# Side-Chain Requirements of a Nanobody Directed at an Ester Cyclase

Target ester cyclase: MELMQTLDDAWNAQDIDTFNSRHHEDVVVRWPGKPETHGQHNHEAEARDFFKAFPDQRLGNRPYKVLFASGDWTCSIARFTGTMTGPMTGPDGNEIPPTGKSFDVDFCTVARWVDGKIAEENLFYDLTTFMKQIGLA

Starting nanobody (VHH, 119 residues): QVQLVESGGGLVQAGGSLRLSCAASGSISGIIGVGWYRQAPGKQRELVATILVFSFILYADSVKGRFTISRDNAKNTVYLQMNSLKPEDTAVYYCRHKLLREGERYDYWGQGTQVTVSS

Here is the predicted structure of the unmutated complex.
């Protein structure tokens, strides 16, 4: 689906304004293993935290490993890479210094679109592998 | 330089509830994981629950839906709410903080608190 393609183009460009505009104000974002994110601004905060830790991050969306749509839903699998050259917010709210180590995992996005914007989004990746790759496990 | 003090253990009937607390003090920078492990007699210490970076939480399969881990940042305290307790939950429960300092990972453990679930 072209909408999913251009959304991830905005993610890769770290174009926050375009990225936000592609989500409904009341979007629900599910990260299995943590509480749901409610609202466009809260999801933006997640993106900014991630970009801080991984300024060079990229999703391989040209092409995706898998991309299909059914009804209002899209499903994608992309190669997701980055290097921890910035600090990361830890589980106690304090910063973890950069490790200089890189991750390379598959990232799956399952999204429901309403009027050209994401109303709900489910995000999956292998957290254990990610943590080991960046030196945190 | 990190000190962990557990509390809240005790004896409880099967189906009952307990809440464990772990207060942390000292030099607590670079924390990459906070959580709970347990060790039953004659068994290896096993993960119960841990809070990781990006607020991800891992639970052992045996406790999912029954136990809830949480944290109070202002008090530097980690909690484990244990509901629907079973005799097989009987163990010494240990608080663990994992830290990253100068590229090296360190584990800090509390002394443990006994939880005994009677049938």
């Amino acid at each position: 689906m072209e909408l999913m393609q251009t959304l991830d183009d905005a993610w890769n460009a770290q174009d926050i304004d375009t990225f936000n505009s592609r989500h409904h104000e009341d979007v629900v974002v599910r990260w299995p293993g943590k509480p749901e994110t409610h609202g466009q601004h809260n999801h933006e905060a997640e993106a900014r935290d991630f970009f801080k830790a991984f300024p060079d991050q990229r999703l391989g969306n040209r092409p995706y490993k898998v991309l299909f749509a059914s009804g209002d839903w899209t499903c994608s699998i992309a190669r997701f890479t980055g290097t921890m050259t910035g600090p990361m917010t830890g589980p106690d709210g304090n910063e973890i210094p950069p490790t200089g180590k890189s991750f390379d995992v598959d990232f799956c996005t399952v999204a429901r679109w309403v009027d050209g914007k994401i109303a709900e989004e489910n995000l999956f990746y292998d957290l254990t592998t990610f943590m080991k790759q960046i030196g945190l496990a | 330089q990190v000190q962990l003090v557990e509390s809240g253990g005790g004896l409880v009937q099967a189906g009952g509830s307990l809440r464990l607390s772990c207060a942390a003090s000292g030099s607590i920078s670079g924390i990459i994981g906070v959580g709970w492990y347990r060790q039953a007699p004659g068994k290896q210490r096993e993960l119960v629950a841990t809070i990781l970076v990006f607020s991800f939480i891992l639970y052992a399969d045996s406790v999912k839906g029954r136990f809830t881990i949480s944290r109070d940042n202002a008090k530097n305290t980690v909690y484990l709410q244990m509901n629907s307790l079973k005799p097989e939950d009987t163990a010494v429960y240990y608080c663990r903080h994992k830290l990253l300092r100068e590229g090296e990972r360190y584990d800090y453990w509390g002394q443990g608190t006994q939880v005994t679930v009677s049938s």

The site comprised the target's Trp31–Pro35 loop, its Met88–Thr99 stretch of strands and loops, Phe50 and Phe54, and a largely hydrophobic region from Tyr125 to Ala137. The nanobody initially met it mainly through CDR2, with support from CDR1, CDR3 and the framework. Numbering is sequential along each chain and follows no antibody scheme.

No binder was made or tested; all structures and binding effects were predicted. Each round applied one or more swaps to the current lead, the best nanobody so far, and was compared with it.

## 1. Leu100 to Tyr

The binder's Leu100, in CDR3, only grazed the target's Ile96, Pro97, Thr99, Gly135 and Leu136. Swapping it to Tyr left predicted affinity about the same, and the starting design stayed. The ring packed on all of these but Gly135, yet the binder's Val53 lost the target's Leu136, so gains and losses may have cancelled.

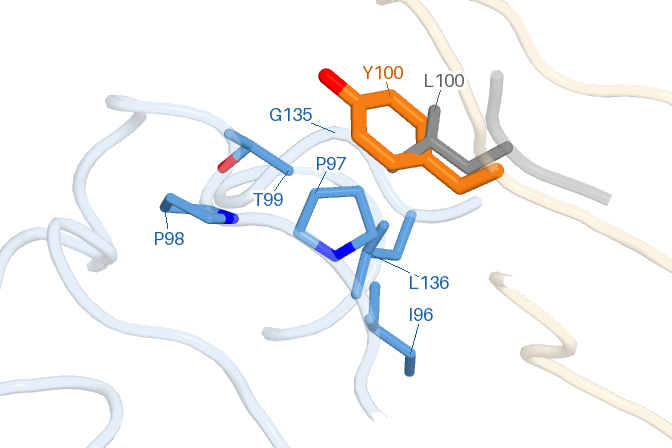
Leu100 to Tyr near the target's Ile96, Pro97, Thr99 and Leu136, with the old side chain gray, the new one orange and target residues blue. Dashes in these pictures mark polar contacts in a single prediction; the discussion ignores those that don't recur across predictions.

## 2. Ile32 to Tyr

In CDR1, Ile32 rested on the target's Ile96 and Leu136 before its swap to Tyr. The variant ranked about level and was not kept. Tyrosine reached the same two residues, suggesting that extra bulk added little on this hydrophobic patch.

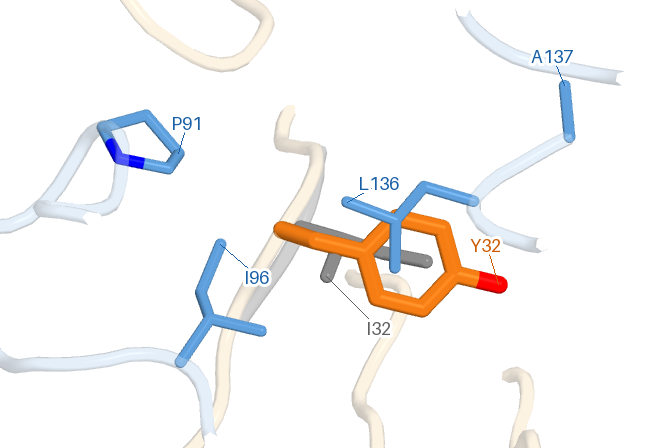
Ile32 to Tyr beside the target's Ile96 and Leu136.

## 3. Ile31 to Ser, Gly33 to Ser, Phe54 to Leu and Arg105 to Gln

In CDR1, Ile31 lay against the target's Asp92 and Gly33 brushed its Pro91. The binder's Phe54, in CDR2, packed among the target's Phe50, Phe54, Met88 and Phe130, with a backbone hydrogen bond to its Lys34. Arg105, in CDR3, bonded to the backbone of the target's Gly135 and touched its Ala137.

Together the swaps were expected to reduce affinity, and no reliable binding arrangement emerged. Removing a ring from an aromatic cluster was a plausible cause, though it was not isolated.

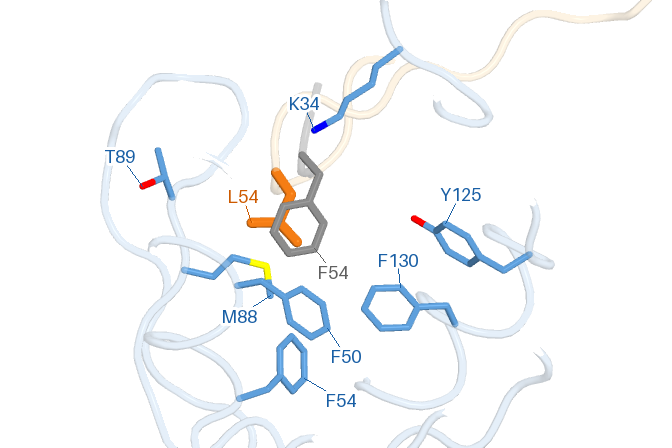
The binder's Phe54 to Leu among the target's Phe50, Phe54, Met88 and Phe130.

## 4. Lys98 to Leu and Arg105 to Leu

Lys98, in CDR3, had no stable target contact, while Arg105 engaged the target's Gly135 and Ala137. With leucine at both positions, the design ranked worse. Leu98 hardly reached the target, and Leu105 kept the packing on Ala137 without the hydrogen bond. The binder's Phe54 and Phe56 also shed contacts, so the cost may have been spread across the interface.

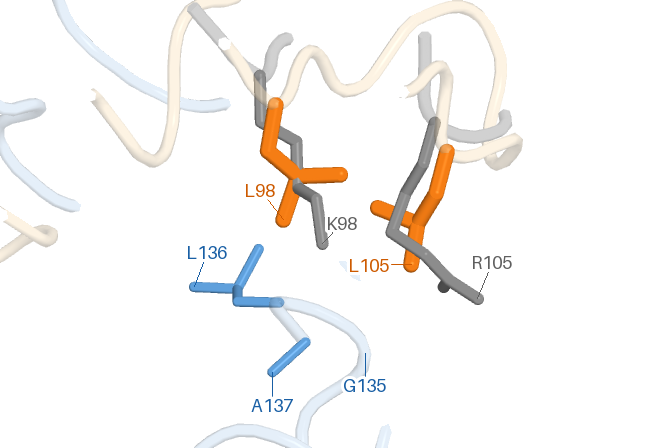
Arg105 to Leu and Lys98 to Leu near the target's Gly135, Leu136 and Ala137.

## 5. Lys98 to Ile

Lys98, with no lasting hold on the target, was next swapped to Ile alone. Predicted affinity was far lower, and the nanobody could not be placed with confidence. Contacts did not explain this; a β-branched side chain may have disturbed the base of CDR3.

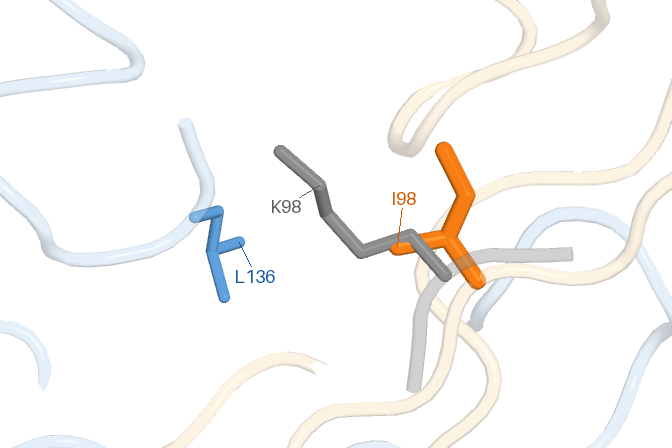
Lys98 to Ile near the target's Leu136.

## 6. Gly30 to Asn, Ile32 to Leu, Val53 to Tyr and Arg105 to Leu

The binder's Gly30 skimmed the target's Glu95, Ile32 met its Ile96 and Leu136, and Arg105 met its Gly135 and Ala137. Val53, in CDR2, sat among the target's Met88, Met131 and Leu136. This variant was expected to be a much weaker binder and had no dependable pose. Tyrosine may have overfilled the space around position 53, but any of the swaps could have contributed.

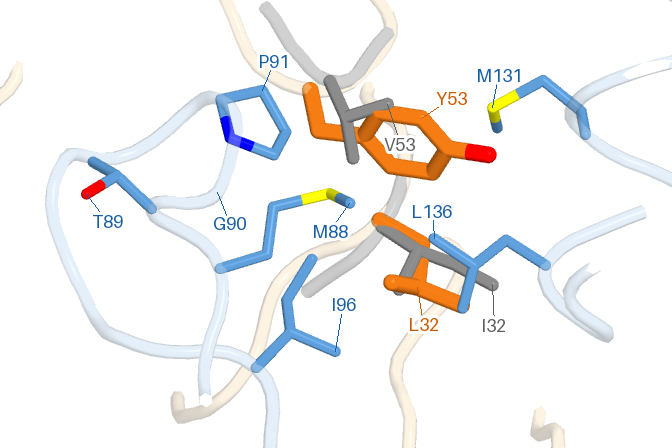
Val53 to Tyr and Ile32 to Leu, overlaid on the earlier design's pose, near the target's Met88, Ile96, Met131 and Leu136.

## 7. Phe56 to Tyr

Phe56, in CDR2, lay between the target's Trp31–Lys34 segment and its Tyr125 and Leu127. The swap to Tyr was expected to enhance affinity, and the variant became the current lead. The ring gave up the target's Trp31 and Pro32, kept its other contacts and gained a hydrogen bond to Tyr125. The added hydroxyl probably supplied a polar anchor while preserving most of the packing.

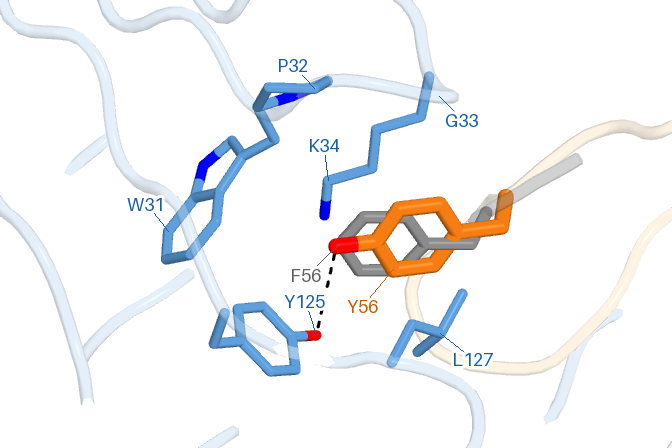
Phe56 to Tyr between the target's Trp31–Lys34 segment, Tyr125 and Leu127.

## 8. Ile57 to Tyr and Arg105 to Tyr

In the current lead, CDR2's Ile57 only lightly touched the target's Gly33, and Arg105 packed on its Ala137. Tyrosine at both positions ranked worse. Tyr57 formed a backbone-to-backbone hydrogen bond with the target's Gly33 and packed on its Pro35, while Tyr105 traded Ala137 for a bond to the Gly135 backbone. These contacts offered no clear reason for the decline.

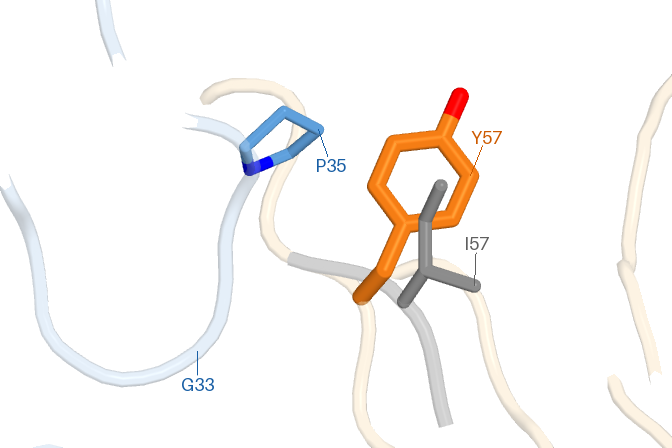
Ile57 to Tyr beside the target's Gly33 and Pro35.

## 9. Tyr56 to Leu

The binder's Tyr56, which packed on the target's Gly33, Lys34, Tyr125 and Leu127 and hydrogen-bonded to Tyr125, was swapped to Leu. The result was expected to be a far weaker binder, with no credible placement. Leucine lacks both the flat ring and the hydroxyl, so hydrophobicity alone appeared insufficient here.

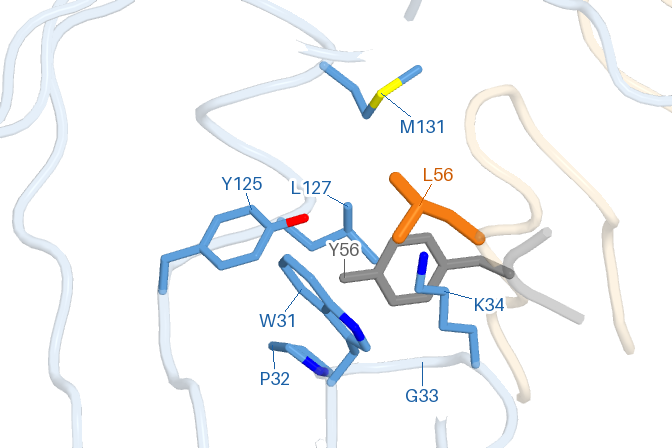
Tyr56 to Leu near the target's Gly33, Lys34, Tyr125 and Leu127.

## 10. Val53 to Leu

Val53 contacted the target's Met88, Met131 and Leu136. Lengthening it to Leu gave lower predicted affinity. The same three partners remained, so the longer side chain may simply have fitted less comfortably among them.

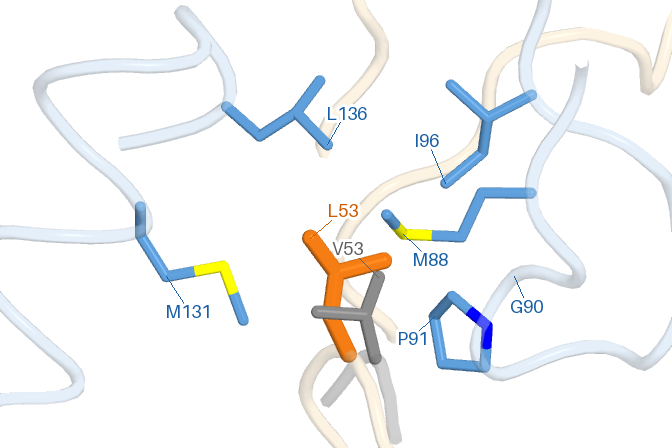
Val53 to Leu among the target's Met88, Met131 and Leu136.

## 11. Phe54 to Val and Ile57 to Tyr

The binder's Phe54 packed on the target's Phe50, Met88 and Phe130 and bonded through its backbone to Lys34; Ile57 grazed the target's Gly33. The paired swaps were expected to reduce affinity. Val54 lost all those contacts and instead made a backbone hydrogen bond with the target's Thr89, while Tyr57 behaved as in round 8. Lost aromatic packing was a likely factor, although Tyr57 had appeared in both poorer variants.

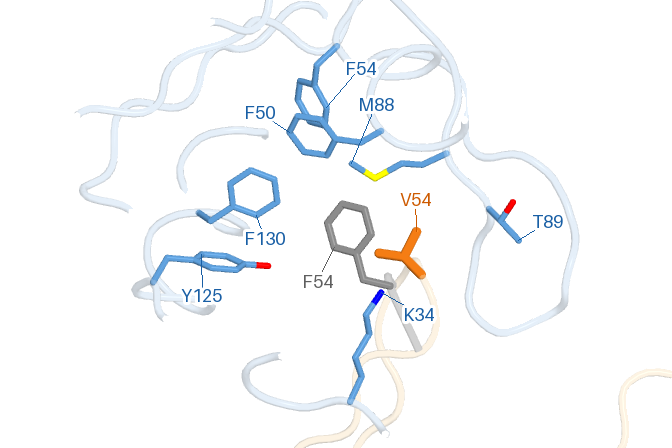
The binder's Phe54 to Val near the target's Phe50, Met88, Thr89 and Phe130.

## 12. Ile31 to Leu and Leu100 to Tyr

Ile31 packed on the target's Asp92, and Leu100 made glancing contact with its Ile96, Thr99, Gly135 and Leu136. With both swaps, predicted affinity was higher, and this design became the current lead.

Leu31 spanned the target's Pro91 and Asp92, and Tyr100 covered its Ile96, Pro97, Thr99 and Leu136. The binder's framework Asn73 gained a hydrogen bond to the Asp92 backbone as Arg71 lost one to Pro91. Broader nonpolar packing probably helped. Since Tyr100 alone had made little difference in round 1, the gain may have depended on Leu31 or on the Tyr56 now present.

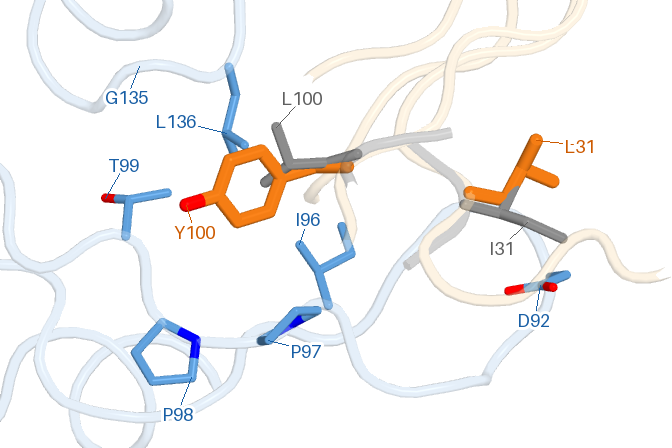
Leu100 to Tyr and Ile31 to Leu near the target's Asp92, Ile96, Pro97, Thr99 and Leu136.

## 13. Ile32 to Val, Val53 to Pro, Ser55 to Gly and Leu58 to Ile

The binder's Ile32 met the target's Ile96 and Leu136, and Val53 its Met88 and Met131. Further along CDR2, Ser55 brushed the target's Lys34 and Pro35, and Leu58 lay on its Gly33. The combination ranked better and was carried forward as the current lead.

Val32, Pro53 and Gly55 kept their predecessors' partners, Ile58 had no steady contact, and the binder's Arg105 moved its hydrogen bond to the backbone of the target's Ala137. Proline restricts the backbone and glycine permits tight turns, so CDR2 may have adopted its bound shape more readily. No single swap could be credited.

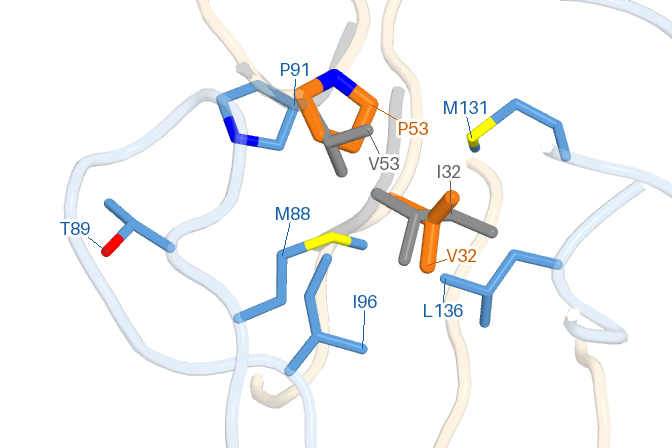
Val53 to Pro and Ile32 to Val near the target's Met88, Ile96, Met131 and Leu136.

## 14. Arg105 to Asn

Arg105, hydrogen-bonded to the backbone of the target's Ala137, was swapped to Asn. Predicted affinity was essentially unchanged, and the current lead stood. Asn105 bonded to the target's Gly135 backbone instead, suggesting that the positive charge was dispensable.

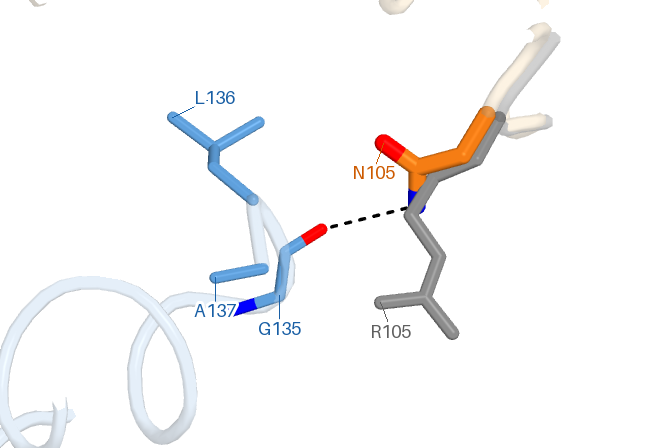
Arg105 to Asn near the target's Gly135, Leu136 and Ala137.

## 15. Phe54 to Ala, Ile57 to Glu, Tyr100 to Thr and Arg105 to Leu

The binder's Phe54 packed on the target's Phe50, Met88 and Phe130, and Tyr100 on its Ile96, Pro97, Thr99 and Leu136. Ile57 and Arg105 bonded to the backbones of the target's Gly33 and Ala137, respectively. These swaps were expected to reduce affinity greatly.

Ala54 lost both target phenylalanines, and Thr100 scarcely reached Ile96. Glu57 preserved the backbone bond, while Leu105 offered only packing. Removing two rings probably cost much of the buried surface, though individual effects were not separated.

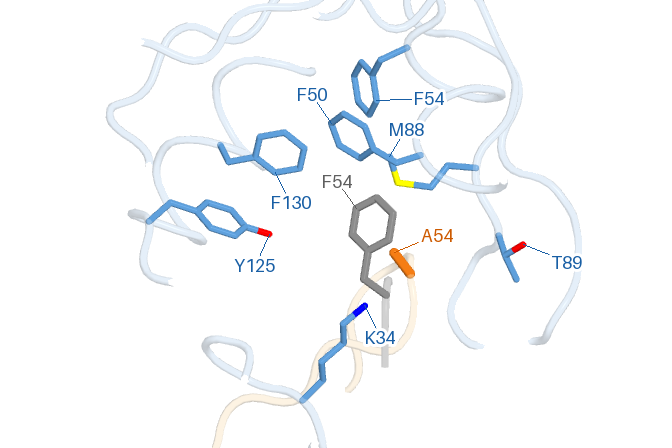
The binder's Phe54 to Ala near the target's Phe50, Met88 and Phe130.

## 16. Ile28 to Lys, Leu52 to Val, Pro53 to Ala and Arg105 to Val

Ile28, in CDR1, grazed the target's Asp92, and Leu52, in CDR2, its Pro91 and Leu127. Pro53 packed on the target's Met88 and Met131, and Arg105 bonded to its Ala137. The variant ranked far worse and yielded no trustworthy pose. Smaller residues at 52 and 53 may have loosened CDR2, but the cause remained unresolved.

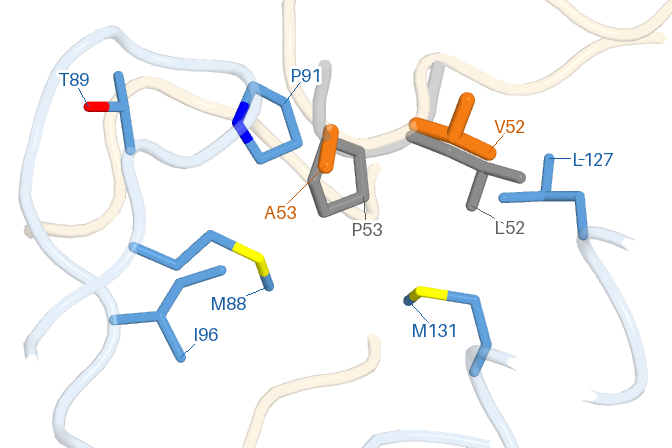
Pro53 to Ala and Leu52 to Val, overlaid on the earlier design's pose, near the target's Met88, Pro91, Leu127 and Met131.

## 17. Tyr56 to Trp

Tyr56, packed on the target's Gly33, Lys34, Tyr125 and Leu127 and hydrogen-bonded to Tyr125, was enlarged to Trp. A weaker binder was expected. The indole kept that packing and reached the target's Trp31, but the hydrogen bond disappeared. As with phenylalanine, wider contact apparently could not replace the hydroxyl.

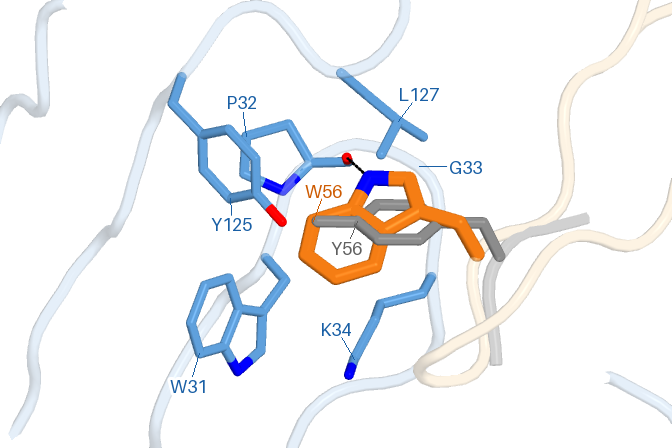
Tyr56 to Trp near the target's Trp31, Gly33, Lys34, Tyr125 and Leu127.

## 18. Lys98 to Leu and Arg105 to Asn

The binder's Lys98 now brushed the target's Leu136 and Ala137, and Arg105 bonded to the Ala137 backbone. The double swap ranked about the same and was not adopted. Leu98 packed on the target's Ala137, and Asn105 again bonded to its Gly135. Given round 14, leucine seemed tolerated at 98, unlike isoleucine earlier.

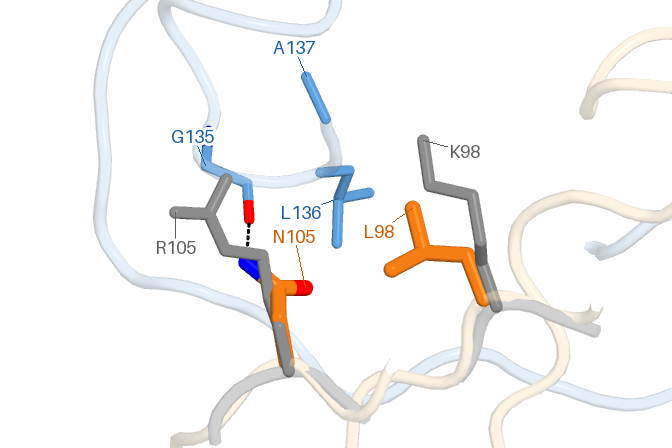
Arg105 to Asn and Lys98 to Leu near the target's Gly135, Leu136 and Ala137.

## The final design

The best design came from round 13: QVQLVESGGGLVQAGGSLRLSCAASGSISGLVGVGWYRQAPGKQRELVATILPFGYIIYADSVKGRFTISRDNAKNTVYLQMNSLKPEDTAVYYCRHKLYREGERYDYWGQGTQVTVSS

It carried Leu31, Val32, Pro53, Gly55, Tyr56, Ile58 and Tyr100 in place of the starting residues. It ranked far better than the start, although confidence in its predicted interface was only moderate.

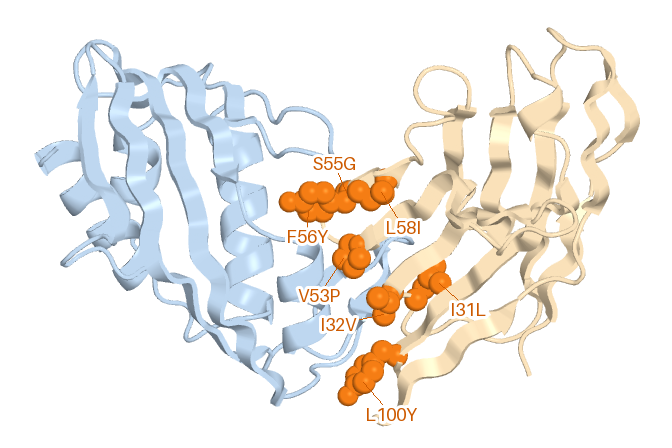
The final complex, with the target pale blue, the binder pale orange and side chains that differ from the start as orange spheres.

## What the target wants from a binder

The predictions favored an interface centered on CDR2. The clearest preference was tyrosine at binder position 56, whose ring and hydroxyl suited the target's Tyr125 better than Phe, Trp or Leu did. Phenylalanine at 54 fitted the target's Phe50, Met88 and Phe130, and every variant with a smaller residue there ranked worse, though always alongside other swaps. A compact Val or Pro at 53 suited the target's two methionines, and position 57 contributed through its backbone.

Around this core, the predictions favored Leu31 together with Tyr100, covering the target's Asp92–Thr99 stretch, and a modest hydrophobic residue at 32. At 105, either Arg or Asn could bond to the target's terminal backbone; Leu and Val appeared only in poorer combinations. The swaps to avoid on direct predicted evidence were Leu at 53, Leu or Trp at 56, and Ile at 98.